# Minibinder design review: mouse Multimerin-1 C1q domain

The target was the C1q domain of mouse Multimerin-1: RYAPMVAFFVSHTHGMTAPGPILFNDLSVNYGASYNPRTGKFRIPYLGVYIFKYTIESFSAHISGFFVVDGVDKLRFESENADNEIHCDRVLTGDALFELNYGQEVWLRLVKGTIPIKYPPVTTFSGYLLYRT

The starting binder was: GIVEEILRDRQFVRMLVIMSDETLRDLVEEQVSGILDRRGEEVSDEEFERLVEEAFEIMREVRDERRRQ

All structures and changes in binding described here were predicted by computation, and none was measured in the lab.

## The target's D83–H87 loop and A61

The first candidate made the replacements S33A and D37K in the binder's third helix, where neither original residue had a steady target contact. Predicted affinity was essentially unchanged, and the starting design remained the incumbent. K37 formed a salt bridge with target D83 and A33 grazed target N84, suggesting that an added ion pair here need not help.

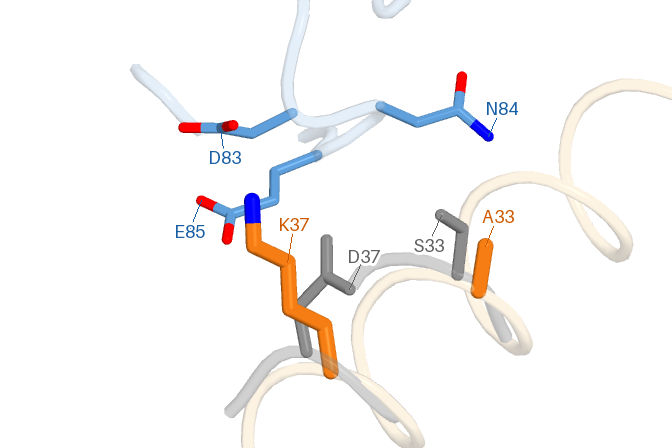
D37K and S33A are shown near target D83, N84 and E85, with old side chains gray, new ones orange and target residues blue. These views use one predicted model apiece and draw its polar contacts as dashes; the discussion ignores those that don't recur across predictions.

E30N and R38D altered the same helix, where E30 had hydrogen-bonded to the backbone of target A61 and R38 had rested on target I86. The calculation disfavored the pair. No reliable pose emerged, so contacts could not explain why.

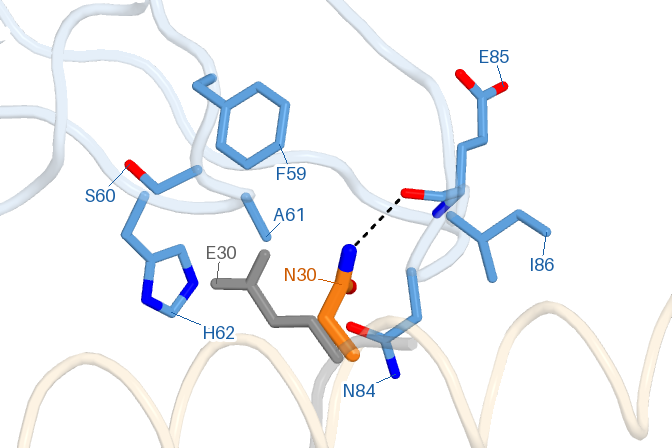
E30N is shown with target S60, A61 and I86.

Q31R replaced a glutamine lying against target I86, while S33A replaced a serine with no lasting contact. The predicted effect was slightly positive, and this candidate became the incumbent. R31 still lay against target I86 and A33 had no steady partner, leaving the small gain unexplained.

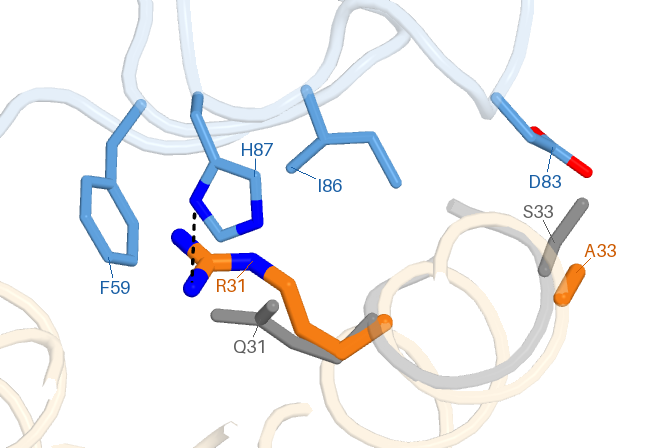
Q31R and S33A appear beside target F59, D83, I86 and H87.

## The surface around target T17, F59 and I117

I18H came with D37Q. In the binder's second helix, I18 had covered target G15, T17 and I117 and made a backbone hydrogen bond to that threonine; D37 had no partner. The pair was expected to reduce affinity. Q37 reached target D83, but H18 kept only the backbone bond. A polar ring may fit this patch less well than an aliphatic chain.

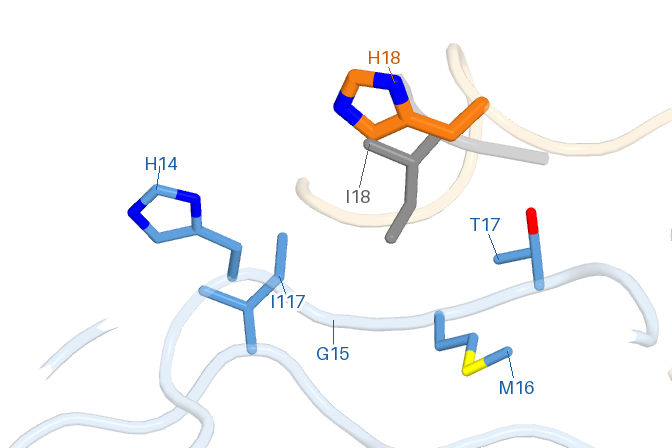
I18H is shown against target G15, T17 and I117.

I18V and T23N changed two binder residues that both touched and hydrogen-bonded to target T17. By the model, this candidate was less likely to bind. Its placement was uncertain, and the effects of the shorter valine and the new amide could not be separated.

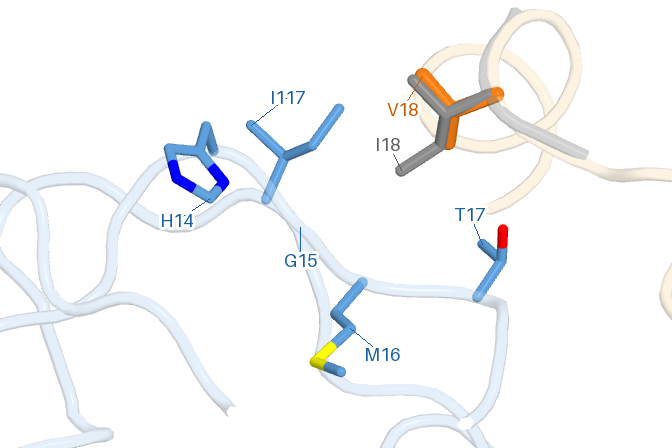
I18V appears with target H14 through T17 and I117.

Q11F and E30L put hydrophobic groups at two polar positions. Binder Q11 had touched target F59 and bonded to the target backbone at I117, as E30 did at A61. The pair was predicted to destabilize the complex severely. No dependable pose was found, though neither new side chain can hydrogen-bond, which is a plausible cause.

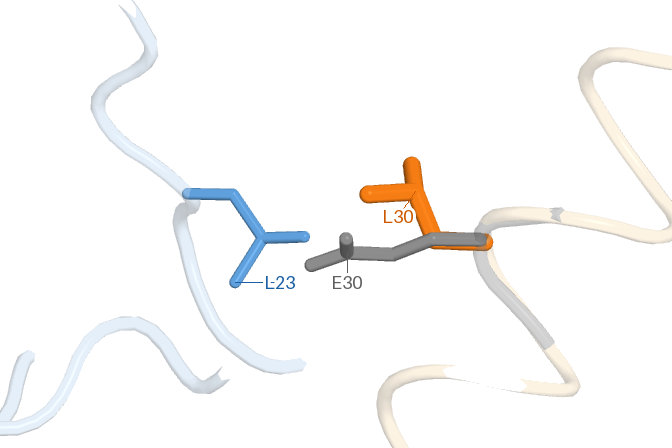
E30L is shown near target L23, with the old binder laid onto the new pose.

D9W enlarged a binder loop residue that now only brushed target H87, and R38S removed an arginine that no longer held a contact. The calculation was indifferent. W9 lay against target F59, I86 and H87 and hydrogen-bonded to the histidine, while binder R31 gained a bond to the backbone of target F59. Why these additions brought no benefit was unclear.

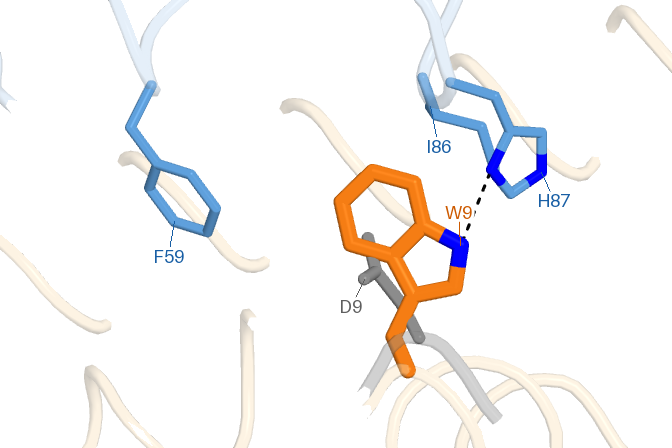
D9W appears among target F59, I86 and H87.

I18L reshaped the side chain covering target G15, T17 and I117, and D37K reversed the charge of an unengaged aspartate. Together they were expected to enhance affinity, and both entered the incumbent. L18 preserved the isoleucine's contacts, K37 skimmed target D83, and binder T23 stopped pressing on target T17. Leucine may fit more comfortably, but it was not tested alone.

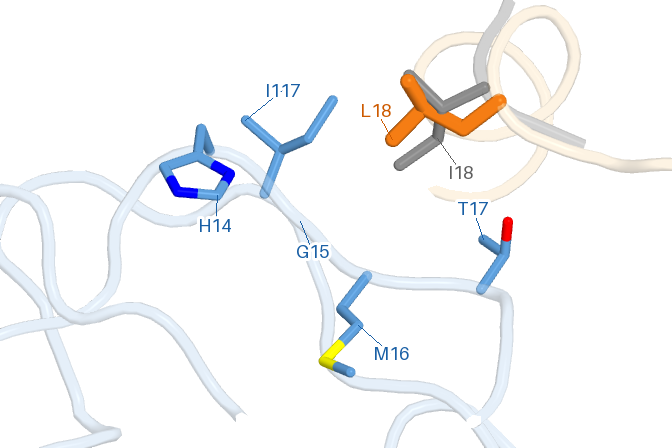
I18L is shown beside target G15, T17 and I117.

## The margins at target T114, N84 and I86

T23V removed the hydroxyl from a residue bonded to the backbone of target T17, while G34A added a methyl group where glycine had grazed target N84. The predicted effect was neutral. V23 lost the bond, A34 settled against target N84 and E85, and binder K37 paired with target D83. Gains and losses may have cancelled.

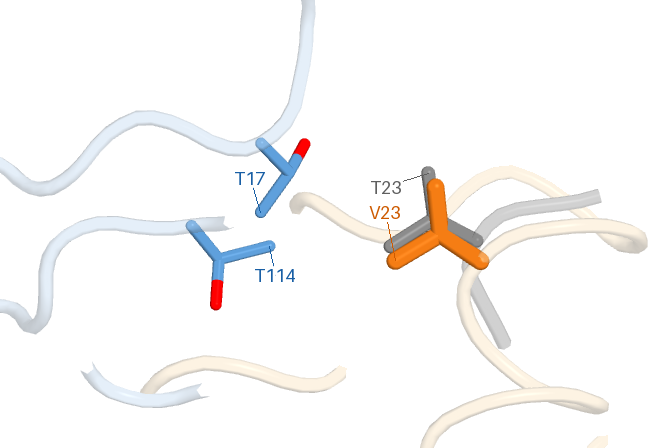
T23V appears with target T17 and T114.

R14M and R31V exchanged arginines resting on target I117 and I86, respectively. This candidate was predicted to destabilize the complex. Both contacts survived, although binder E30 no longer lay against target S60. That loss or the removal of two positive charges might have contributed.

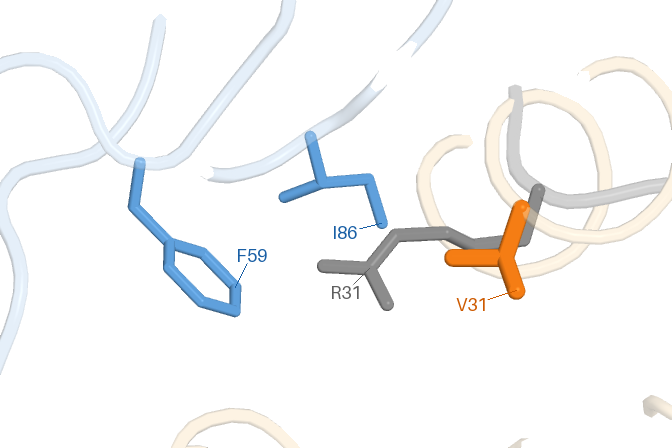
R31V is shown near target F59 and I86.

R14E, T23V, D26E and L27A came together. R14 had touched target I117, T23 had bonded to target T17, D26 had been free, and L27 had covered target F59 and S60. Expected affinity hardly moved. E26 gained a salt bridge to target K112, as did binder K37 to target D83. These perhaps offset the missing leucine packing and the hydrogen bonds lost at binder positions 11 and 23.

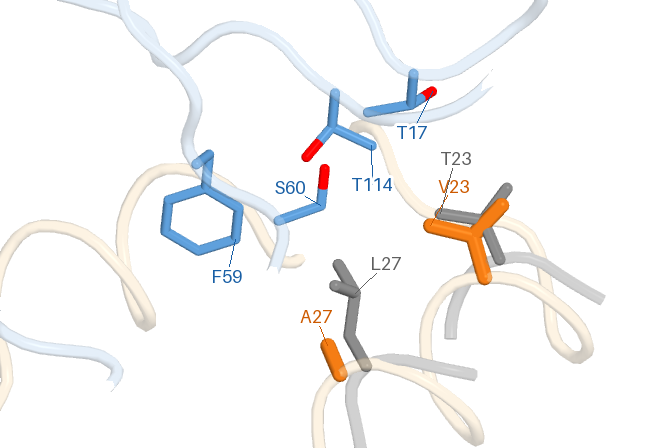
T23V and L27A appear with target T17, F59, S60 and T114.

T23Y enlarged the residue bonded to target T17, and I35V shortened one in light contact with target I86. The calculation strongly disfavored them. Y23 kept the bond and spread over target T17, A18, P19 and T114, while V35 lost contact and binder E30 eased off target S60. The bulky ring may have disturbed the helix's seating, though the contacts gave no clear cause.

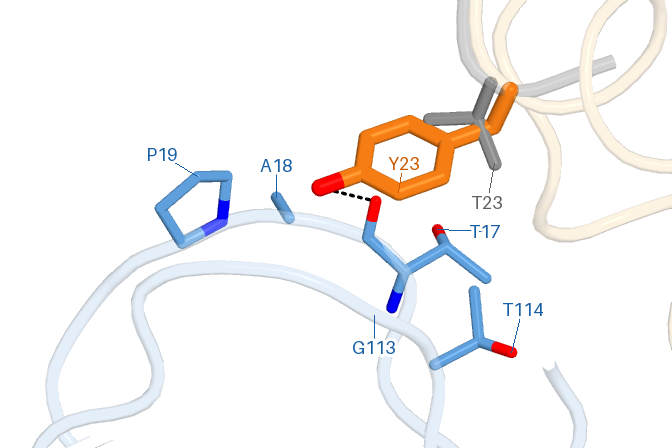
T23Y is shown with target T17, A18, P19 and T114.

## The loops bearing target F59, A61 and I117

Q11M and E30Y replaced the residues bonded to the target backbone at I117 and A61, while K37H and R38A replaced ones brushing target D83 and I86. The model rated this candidate far less likely to bind. It could not be placed reliably, as with the earlier replacements of binder E30, but no single change could be blamed.

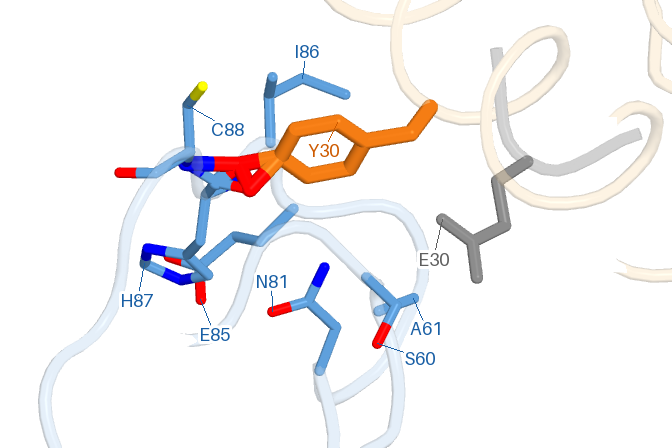
E30Y appears near target S60, A61, I86 and H87.

R14L and L18M changed two binder residues lying on target I117, with L18 also covering target G15 and T17. Predicted stability stayed level. M18 reproduced the leucine's contacts, suggesting that another flexible hydrophobic chain could serve, while L14 only just reached target I117.

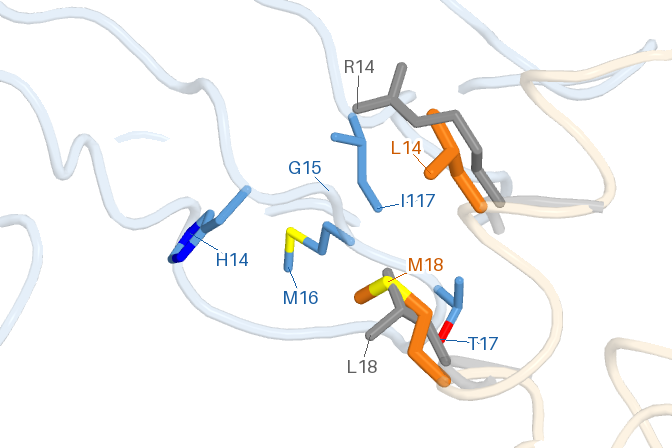
L18M and R14L are shown with target G15, T17 and I117.

M15F and R31Y introduced aromatic rings where M15 had nestled against target F59, P116 and I117, and R31 against target I86. The predicted effect was strongly negative. The binder shifted: F15 spread onto target G15, T17 and I115, and Y31 moved to target H87. Binder F12 and L18 lost packing, possibly because the rigid rings displaced the helices.

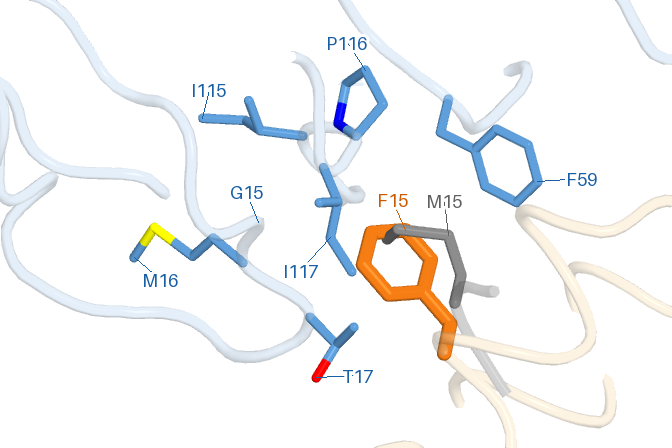
M15F appears among target G15, T17, F59, P116 and I117.

R14L, at the contact with target I117, was next paired with D26E at an unengaged position. The candidate was about as likely to bind as the incumbent, by the model. L14 and E26 made only glancing contact with target I117 and K112, respectively, suggesting that the arginine's packing was dispensable.

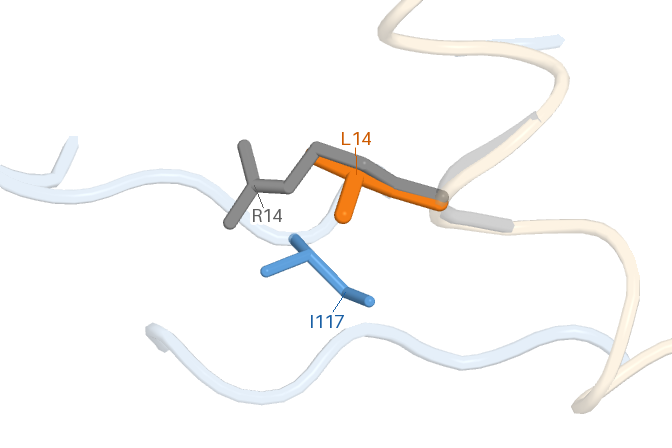
R14L is shown next to target I117.

Q11P, L18N, E30D and R31Y spanned both contacting helices. The old residues had met the target at F59 and I117; G15, T17 and I117; S60 and A61; and I86, respectively. The set was expected to reduce affinity sharply. D30 still bonded to target A61 and Y31 touched target I86, but P11 lost its hydrogen bond, N18 lost its packing, and binder M15 left target F59. A weakened hydrophobic patch was a likely contributor.

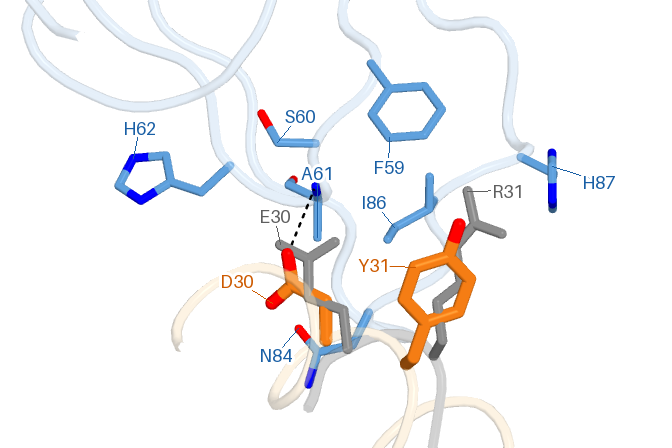
E30D and R31Y appear with target F59, S60, A61 and I86.

## The third helix across target K112, A61 and D83

V3A, D26E, G34A and E49R changed residues without steady contacts, apart from G34's light touch on target N84. The calculation slightly favored this candidate, which became the incumbent. E26 formed a salt bridge with target K112 and A34 rested on target I86, while A3 and R49 stayed unengaged. Glutamate's reach and alanine's helical preference may have helped, although both replacements had also appeared in neutral candidates.

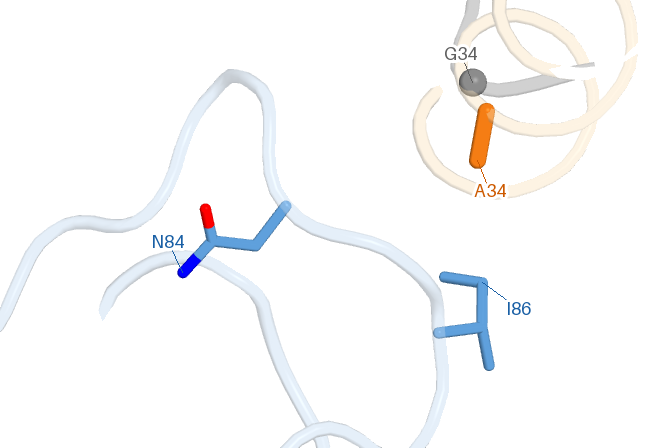
G34A is shown beside target N84 and I86.

E30S and K37R altered two charged binder residues. E30 had lain on target S60 and A61, bonding to the latter's backbone, and K37 now held target D83 through a salt bridge and a backbone hydrogen bond. The predicted effect was negative. S30 touched target I86 instead, and R37 merely skimmed target N84 and E85, so either lost attachment could have been responsible.

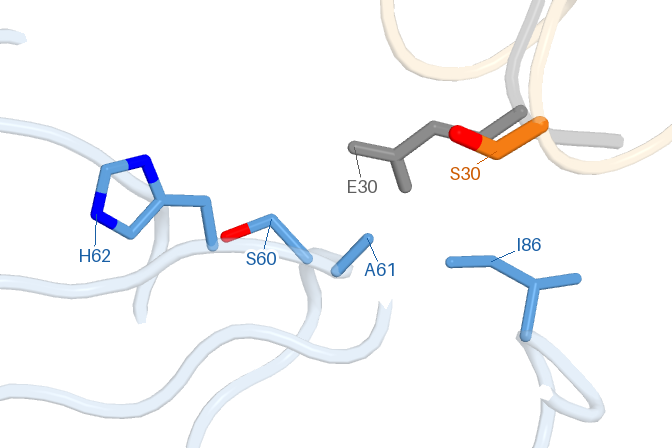
E30S appears with target S60, A61, H62 and I86.

## The interface as a whole

The best design carried V3A, I18L, D26E, Q31R, S33A, G34A, D37K and E49R. The calculation favored it far above the start, with moderate confidence in its interface.

Its sequence was: GIAEEILRDRQFVRMLVLMSDETLRELVEERVAAILKRRGEEVSDEEFRRLVEEAFEIMREVRDERRRQ

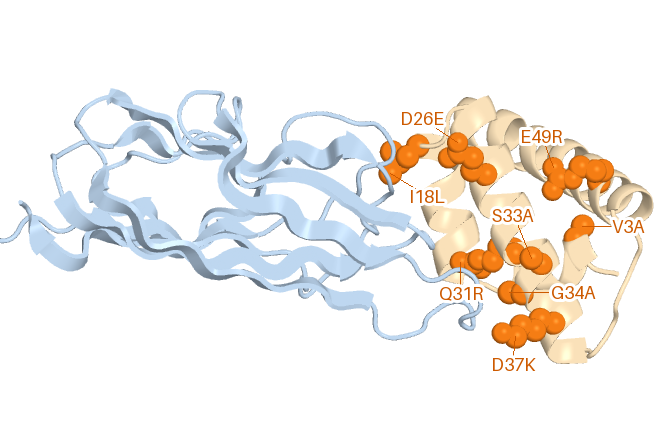
The final complex is shown with the target pale blue, the binder pale orange and side chains that differ from the start as orange spheres.

The predictions favored a hydrophobic face on the binder's second helix: F12 and M15 against target F59, with M15 also covering target P116 and I117. At binder position 18, leucine or methionine suited the patch formed by target G15, T17 and I117.

They also favored keeping binder Q11 and E30, which hydrogen-bonded to the target backbone at I117 and A61. Every candidate replacing E30 was disfavored, though each carried other changes. The case for Q11 was weaker, since it was only ever replaced alongside E30.

Along the third helix, the preferred design placed R31 and A34 on target I86, with complementary charges from E26 to target K112 and K37 to target D83. Binder positions 14 and 27 appeared more tolerant.

The calculations argued against combinations with polar residues at binder position 18 or aromatic rings at 15, 23 or 31, although none of these was tested singly. Additional contacts alone were a poor guide to predicted affinity.